# Nanobody variants against a DapH/DapD/GlmU-related protein

The target was a DapH/DapD/GlmU-related protein from Pseudomonadota.

Target sequence: MLRRFGARVGAEAHVHPSVRIAIPWKLTLGAQCAVGDRAVLYALGPITVGTRATVSQGAHLCAGTHDLALQHRPLVKAPISIGADAWIAADAFIGPGVTVGTGAVVGARAVVTKDVAERWIVAGNPARPIRKMEK

Starting nanobody (both chains numbered sequentially): QVQLQESGGGVVGPGGSLRLACAFSGRRFGFIDDAWFRQTPGEERDFVAAIDLSGSSTSYGDFVEGRFTITRDNAKNTVNLQMNFLKPEDTADYYCAAVEERGPADYEIYWGQGTQVTVSS

Co-folded model of the target and the binder:
Amino acid sequence: MLRRFGARVGAEAHVHPSVRIAIPWKLTLGAQCAVGDRAVLYALGPITVGTRATVSQGAHLCAGTHDLALQHRPLVKAPISIGADAWIAADAFIGPGVTVGTGAVVGARAVVTKDVAERWIVAGNPARPIRKMEK
Amino acid sequence: QVQLQESGGGVVGPGGSLRLACAFSGRRFGFIDDAWFRQTPGEERDFVAAIDLSGSSTSYGDFVEGRFTITRDNAKNTVNLQMNFLKPEDTADYYCAAVEERGPADYEIYWGQGTQVTVSS
């Protein structure tokens, strides 16, 4: 159970048993969020998944990397924040330090290395803005 | 290979204090976090506190309620848990743990043998 390992898990959060989580005590899962089959939550830096957000199957939230610009490639930790009602589609990658805004959509297999504004749809590798959703 | 040894457990009355220490020996290359867990008989281990290797980031289990403080002492190569205002519910075996990142998606947790804390009147 994730809570026994220090994760903050909101009411009715749904995490598929196949999800891989590094460092659960740095993980916060909002109420009614969903994390799908084989998703990877690399909480080397803190990861927050907002209320009712969806992290689809195979998505990878990587809050840590190694700095390739330095000879020894030291570990770089930076938080990931997934906004309420955001949708991270299948096999998308979210890199360290990224904020995905409330209601934003990250397209399948997108590689996101920069913040995504609320209610925007991004796609591609590297991910680029496609359009802002109308309310 | 890292080795972990807990110390500082014992018997204390309600409201009392204890200070646990986890001493590390061996290589610390590749380690990212150290932590304390606790376990009562017949239960699985519960997260108590964690601290990163820099000492700047700490986390606590909800039941701690500000009563425990995790710190790092680099001169002694130890991680310490100051436990104040102890309650009978805090009675458990306390284990230190060290987390090694051996590569992308490759983590290993190393455990100590545990130290018993008993809170009784």
């Amino acid at each position: 159970m994730l809570r026994r390992f220090g994760a903050r898990v909101g009411a009715e959060a749904h995490v598929h048993p196949s999800v891989r989580i590094a460092i659960p005590w740095k993980l916060t899962l909002g109420a009614q969020c969903a994390v799908g089959d084989r998703a990877v939550l690399y909480a080397l830096g803190p990861i927050t998944v907002g209320t009712r957000a969806t992290v689809s199957q195979g998505a990878h939230l990587c809050a840590g990397t190694h700095d390739l610009a330095l000879q020894h490639r030291p570990l770089v930790k930076a938080p990931i924040s997934i906004g309420a009602d955001a949708w991270i589609a299948a096999d998308a990658f979210i890199g360290p330090g990224v904020t995905v805004g409330t209601g934003a959509v990250v397209g399948a297999r997108a590689v996101v290395t920069k913040d995504v504004a609320e209610r925007w749809i991004v796609a591609g590798n590297p991910a680029r803005p496609i359009r802002k959703m109308e309310k | 290979q890292v080795q972990l040894q807990e110390s500082g457990g014992g018997v204390v009355g309600p409201g009392g204090s204890l200070r646990l220490a986890c001493a590390f020996s061996g290589r610390r290359f590749g380690f990212i976090d150290d932590a304390w867990f606790r376990q009562t008989p017949g239960e699985e281990r519960d997260f108590v506190a964690a601290i990163d290797l820099s000492g700047s980031s700490t986390s606590y289990g909800d039941f701690v309620e500000g009563r425990f403080t995790i710190t790092r002492d680099n001169a002694k190569n130890t991680v310490n848990l100051q436990m104040n205002f102890l309650k009978p519910e805090d009675t458990a075996d306390y284990y230190c743990a060290a987390v090694e990142e051996r590569g992308p998606a490759d983590y290993e947790i190393y455990w100590g043998q545990g130290t018993q804390v008993t809170v009784s009147s």

All structures and binding effects were model predictions, and experiments might show otherwise.

## Candidate 1

The nanobody's glutamate 108 to aspartate swap shortened a CDR3 residue with no stable target contact. Computationally, this candidate bound comparably to the starting sequence, which remained the working design. Asp108 was equally uninvolved.

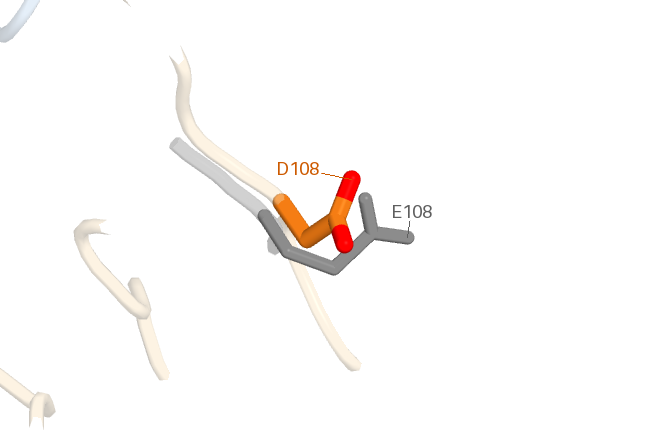
Glutamate 108 to aspartate, with old side chains gray, new ones orange and target residues blue in the close-ups, though none of the last lay near enough to draw here. Here and below, any dashes link polar atoms that lie close in one sampled model; a bond that most other predictions lack is treated as absent in the text.

## Candidate 2

Alanine 50 to isoleucine (CDR2) accompanied alanine 105 to glutamine (CDR3). Ala50 had rested against target Trp25, while Ala105 had grazed target Arg20 and Tyr42. The pair appeared to compromise predicted binding severely and was dropped. No reliable bound arrangement emerged. Either larger side chain might have crowded the interface.

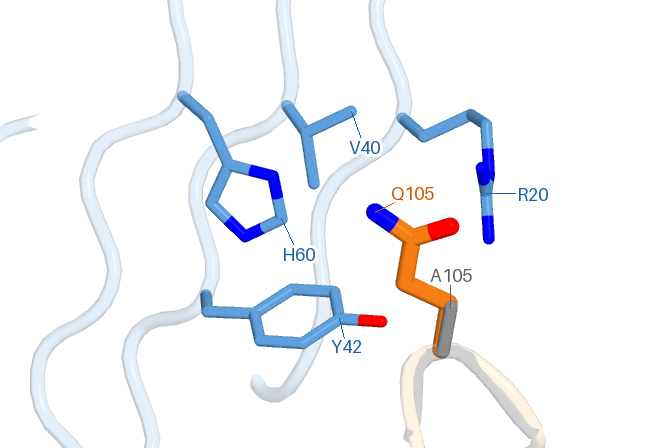
Alanine 105 to glutamine, overlaid on the earlier design's pose, with target Arg20, Val40, Tyr42 and His60.

## Candidate 3

Serine 57 to aspartate (CDR2) came with tyrosine 107 to valine (CDR3). Ser57 had lacked a stable partner, and Tyr107 had contacted target Ala22 and Tyr42. The modelled result was an improvement in binding, and this became the working design.

Asp57 formed salt bridges with target Lys26 and Lys77, while Val107 retained only Ala22. The binder's Asp33 lost its own bridge to Lys26. Placing an acid between two lysines plausibly helped, although neither swap was tested alone.

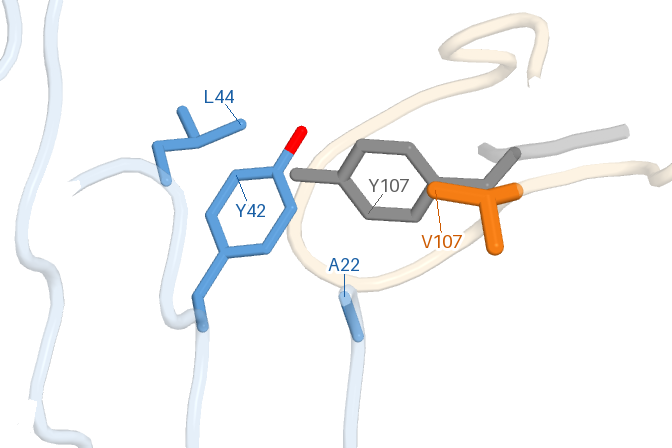
Tyrosine 107 to valine, with target Ala22, Tyr42 and Leu44.

## Candidate 4

Aspartate 33 to glutamine (CDR1) was combined with proline 104 to tyrosine (CDR3). Asp33 had lain against target Trp25 and hydrogen-bonded to it, whereas Pro104 had only brushed target Tyr42. Relative to the working design, the candidate was predicted to bind better, and both swaps were kept.

Gln33 preserved the Trp25 interactions and reached target Ile23. Tyr104 hydrogen-bonded to target His60 and settled against His60 and Cys62. Either gain in covered surface could have contributed, and an uncharged residue may have suited position 33 once its salt bridge was gone.

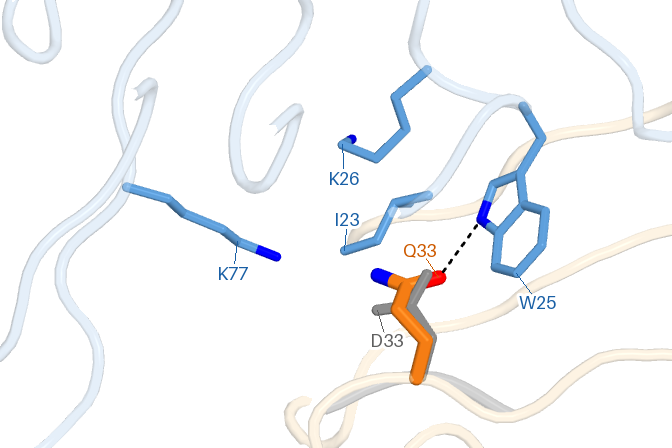
Aspartate 33 to glutamine, with target Ile23, Trp25, Lys26 and Lys77.

## Candidate 5

Glutamine 33 to methionine was paired with valine 107 to isoleucine. Gln33 had contacted target Ile23 and Trp25, and Val107 target Ala22. In the model, this variant bound about as well as the working design and was not adopted. Met33 kept both neighbors without the hydrogen bond, and Ile107 added target Tyr42. Small gains and losses may have cancelled.

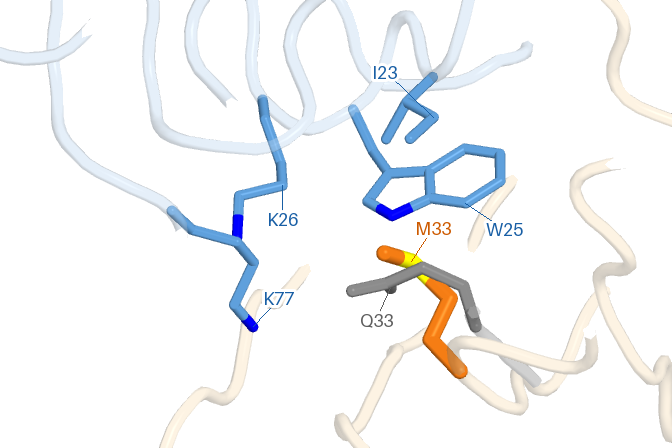
Glutamine 33 to methionine, with target Ile23, Trp25, Lys26 and Lys77.

## Candidate 6

Glutamate 108 to aspartate was tried in the updated background, where Glu108 still had no lasting partner. Computed binding was comparable, so the working design stood. Asp108 found no partner either, suggesting that side-chain length mattered little here.

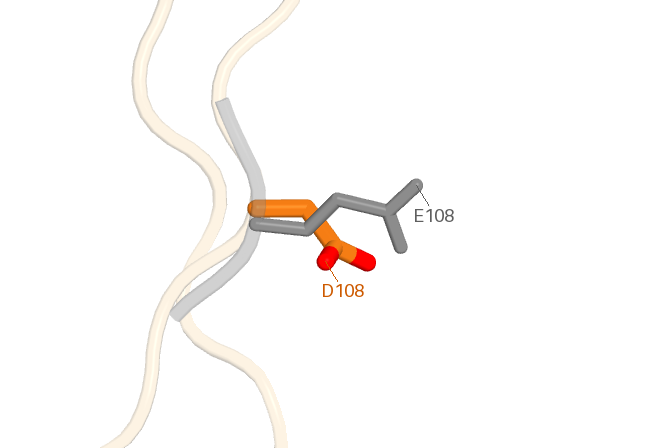
Glutamate 108 to aspartate, with no target residue near enough to draw.

## Candidate 7

Tyrosine 104 to phenylalanine removed the hydroxyl from a residue that contacted target His60 and Cys62 and hydrogen-bonded to His60. The swap appeared neutral in the prediction and was not kept. Phe104 only skimmed target His60 and Phe93, so the hydrogen bond seemed dispensable in this background.

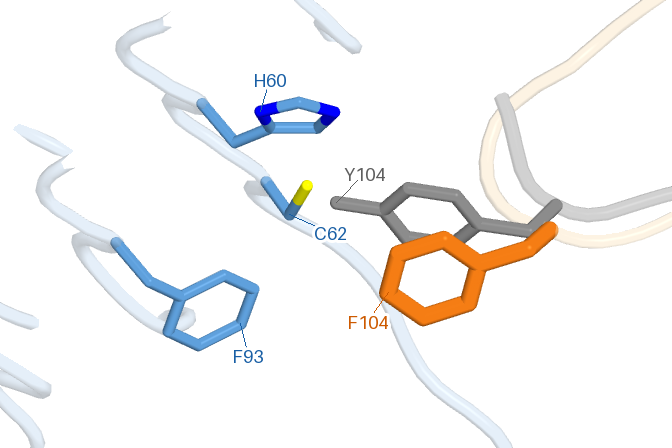
Tyrosine 104 to phenylalanine, with target His60, Cys62 and Phe93.

## Candidate 8

Tyrosine 104 to tryptophan enlarged the same ring beside target His60 and Cys62. The expected result was little change in binding, and tyrosine stayed. Trp104 made only glancing contact with target Arg20, His60 and His66. The site apparently accepted several aromatic shapes without rewarding extra size.

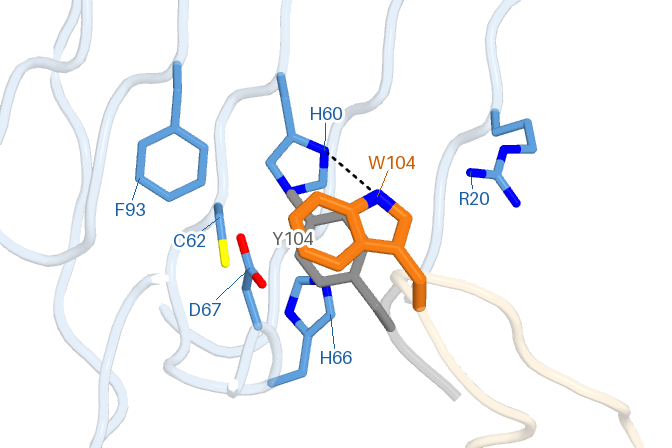
Tyrosine 104 to tryptophan, with nearby target residues including Arg20, His60, Cys62 and His66.

## Candidate 9

Valine 99 to tyrosine and glutamate 101 to histidine both altered CDR3. Val99 had touched target Trp25, and Glu101 had hydrogen-bonded to target Tyr42 and His66. Against the working design, the pair was predicted to bind worse and was discarded.

Tyr99 contacted target Ile23 as well as Trp25, while His101 engaged His66 but lost Tyr42. Removing a carboxylate that served both partners may have been costly, though the bulk of Tyr99 could also have been responsible.

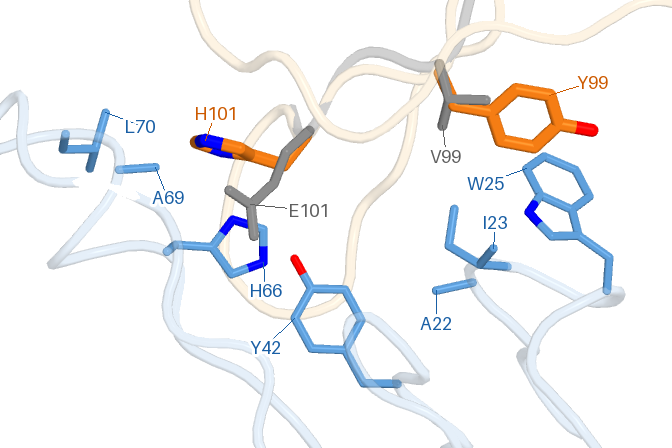
Valine 99 to tyrosine and glutamate 101 to histidine, with target residues including Ile23, Trp25, Tyr42 and His66.

## Candidate 10

Glutamine 33 to phenylalanine replaced the amide that sat by target Ile23 and hydrogen-bonded to Trp25. The variant bound about the same in the model, and glutamine was retained. Phe33 contacted target Ile23, Trp25 and Lys26, while the binder's Ile32 lost Ile23. Broader nonpolar contact perhaps offset the missing hydrogen bond.

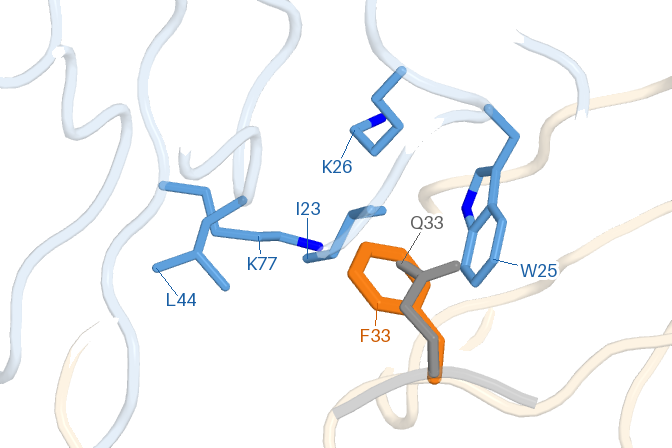
Glutamine 33 to phenylalanine, with target Ile23, Trp25, Lys26, Leu44 and Lys77.

## Candidate 11

Isoleucine 32 to valine trimmed a CDR1 residue adjoining target Ile23 and Leu75. Computationally, it bound comparably to the working design and was set aside. Val32 contacted target Leu44 and Leu75, suggesting that either branched hydrocarbon suited this patch.

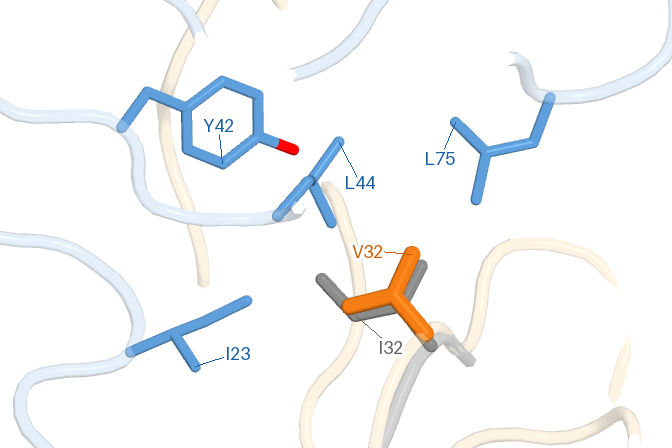
Isoleucine 32 to valine, with target Ile23, Tyr42, Leu44 and Leu75.

## Candidate 12

Glutamine 33 to leucine accompanied valine 107 to phenylalanine. Gln33 had engaged target Ile23 and Trp25, and Val107 target Ala22. The combination appeared to weaken modelled binding greatly and was rejected.

Leu33 kept both neighbors without the hydrogen bond, and Phe107 added target Tyr42. However, the binder's Phe37 and Val99 lost Trp25, and its Ile32 lost Ile23. The swaps may have disturbed the fit around Trp25. Neither could be blamed alone, since other nonpolar residues had been tolerated at 33 and the starting design had carried a ring at 107.

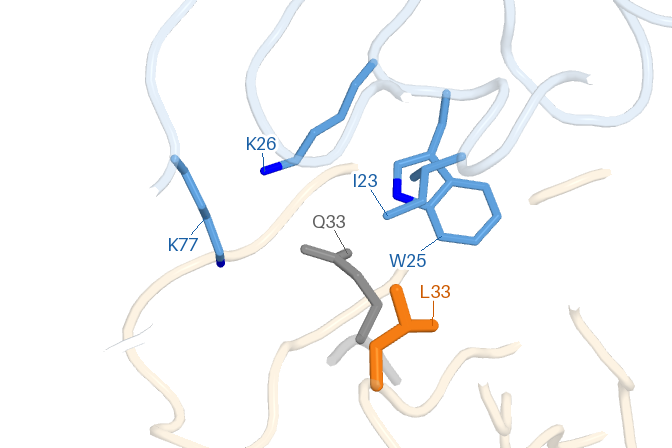
Glutamine 33 to leucine, with target Ile23, Trp25, Lys26 and Lys77.

## Candidate 13

Aspartate 52 to valine (CDR2) came with glutamate 101 to aspartate. Asp52 had formed a salt bridge with target Lys77, and Glu101 had hydrogen-bonded to target Tyr42 and His66. The predicted result was weaker binding, and neither swap was kept.

Both new residues made only marginal contacts, and the binder's Tyr104 lost target His60. Valine could not pair with a lysine's charge, and aspartate was probably too short to replace glutamate.

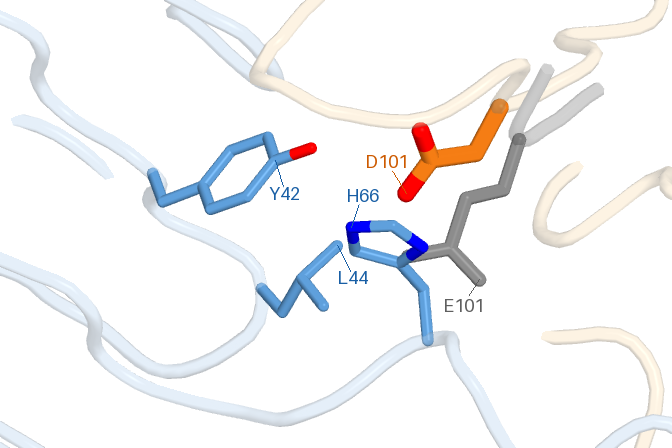
Glutamate 101 to aspartate, with target Tyr42, Leu44 and His66.

## Candidate 14

Alanine 105 to proline changed a residue that lay against target Tyr42 and hydrogen-bonded through its backbone to target Arg20. Relative to the working design, it was predicted to bind better and was carried forward.

Pro105 gave up those interactions and contacted target Val40. Elsewhere, the binder's Ile32 gained Leu44, Ala35 gained Trp25 and Val99 gained Ile23. Proline restricts backbone motion, so it may have held CDR3 in a shape that seated the nanobody more closely.

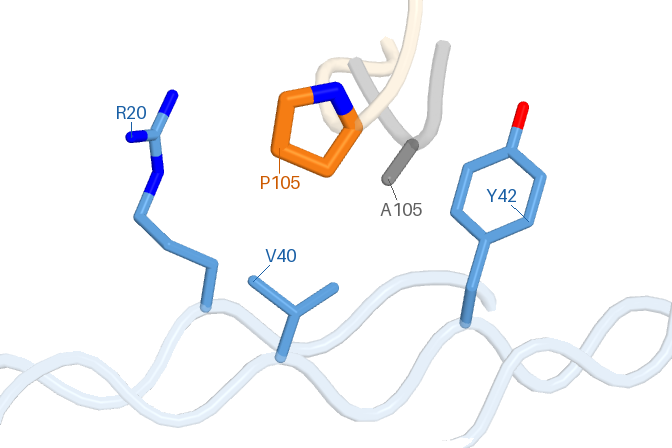
Alanine 105 to proline, with target Arg20, Val40 and Tyr42.

## Candidate 15

Isoleucine 32 to arginine was combined with aspartate 106 to alanine (CDR3). Ile32 had nestled among target Ile23, Leu44 and Leu75, and Asp106 had formed a salt bridge with target Arg20. In the model, this variant bound less well and was dropped.

Neither replacement held a target contact, although the binder's Phe31 took over the nonpolar patch. Arginine's charge probably suited that patch poorly, but the lost salt bridge could equally have explained the decline.

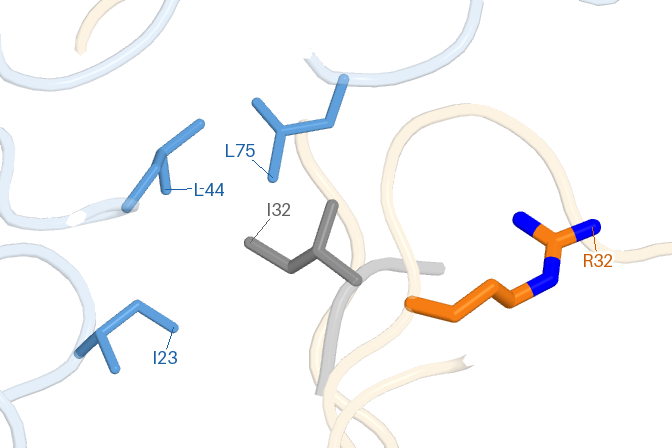
Isoleucine 32 to arginine, with target Ile23, Leu44 and Leu75.

## Candidate 16

Glutamate 101 to histidine was paired with tyrosine 104 to aspartate. Glu101 had linked target Tyr42 and His66, while Tyr104 had covered target Tyr42, His60 and Cys62. Computed binding compared unfavorably with the working design, which was retained.

His101 hydrogen-bonded to Tyr42 and touched target Leu75 but lost His66. Asp104 kept Tyr42 and the His60 hydrogen bond but lost Cys62. Histidine again served only one of glutamate's partners, and removing the ring at 104 may have added to the cost.

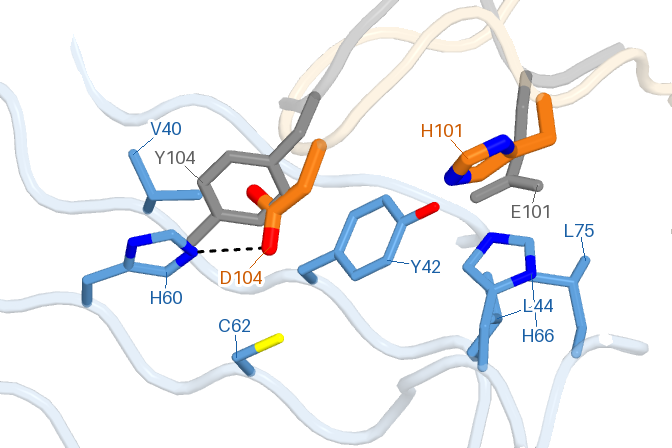
Glutamate 101 to histidine and tyrosine 104 to aspartate, with target residues including Tyr42, His60, Cys62, His66 and Leu75.

## Candidate 17

Tyrosine 104 to phenylalanine accompanied proline 105 to valine. Tyr104 had contacted target Tyr42, His60 and Cys62, and Pro105 target Val40. The pair appeared to reduce predicted binding and was not adopted.

Phe104 retained only His60, while Val105 touched Val40 and Tyr42. The binder's Ala35 and Val99 lost the contacts gained with proline. Because Phe104 had earlier been neutral, removing proline was the likelier cause, although the backgrounds differed.

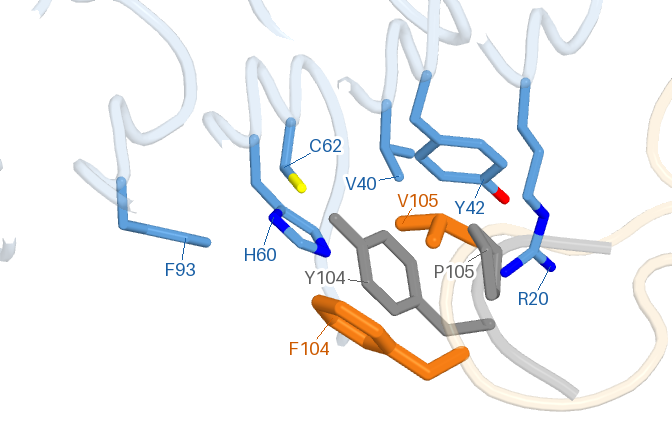
Tyrosine 104 to phenylalanine and proline 105 to valine, with target residues including Val40, Tyr42, His60 and Cys62.

## Final design and target preferences

Candidate 14 was the best overall and was predicted to bind far better than the start, with a confidently modelled interface. It carried the new residues Gln33, Asp57, Tyr104, Pro105 and Val107.

Final sequence: QVQLQESGGGVVGPGGSLRLACAFSGRRFGFIQDAWFRQTPGEERDFVAAIDLSGSDTSYGDFVEGRFTITRDNAKNTVNLQMNFLKPEDTADYYCAAVEERGYPDVEIYWGQGTQVTVSS

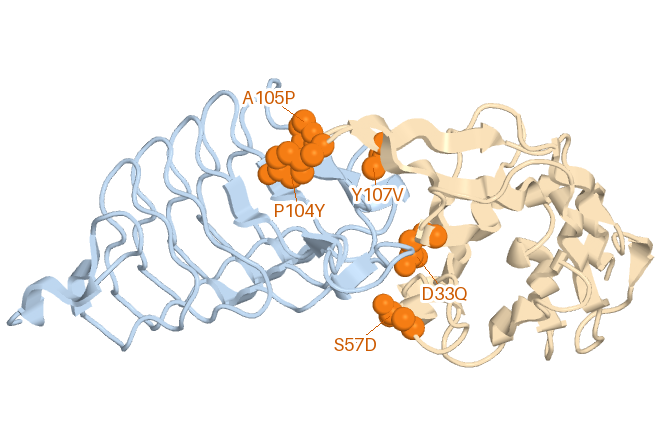
The final complex, with the target pale blue, the binder pale orange and side chains that differ from the start as orange spheres.

The predictions favored close enclosure of target Trp25, provided by the binder's Gln33, Ala35, Phe37, Phe47, Ala50 and Val99. Position 33 also tolerated phenylalanine, while isoleucine or valine at 32 suited the target's Ile23, Leu44 and Leu75 patch. Binder acids matched the target's basic residues: Asp52 and Asp57 at Lys77, Asp57 at Lys26, Asp106 at Arg20, and the unvaried framework Asp46 at Arg4.

In CDR3, the predictions favored glutamate at 101 to span target Tyr42 and His66, an aromatic ring at 104 beside His60, and a branched aliphatic residue at 107 against Ala22. Proline at 105 was the only gain traced to a single swap. Although the evidence came from paired swaps, the predictions argued against replacing the contacting acids or Pro105, and against putting charge at 32 or aspartate at 104. The largest predicted losses came from Ile50 with Gln105 and from Leu33 with Phe107.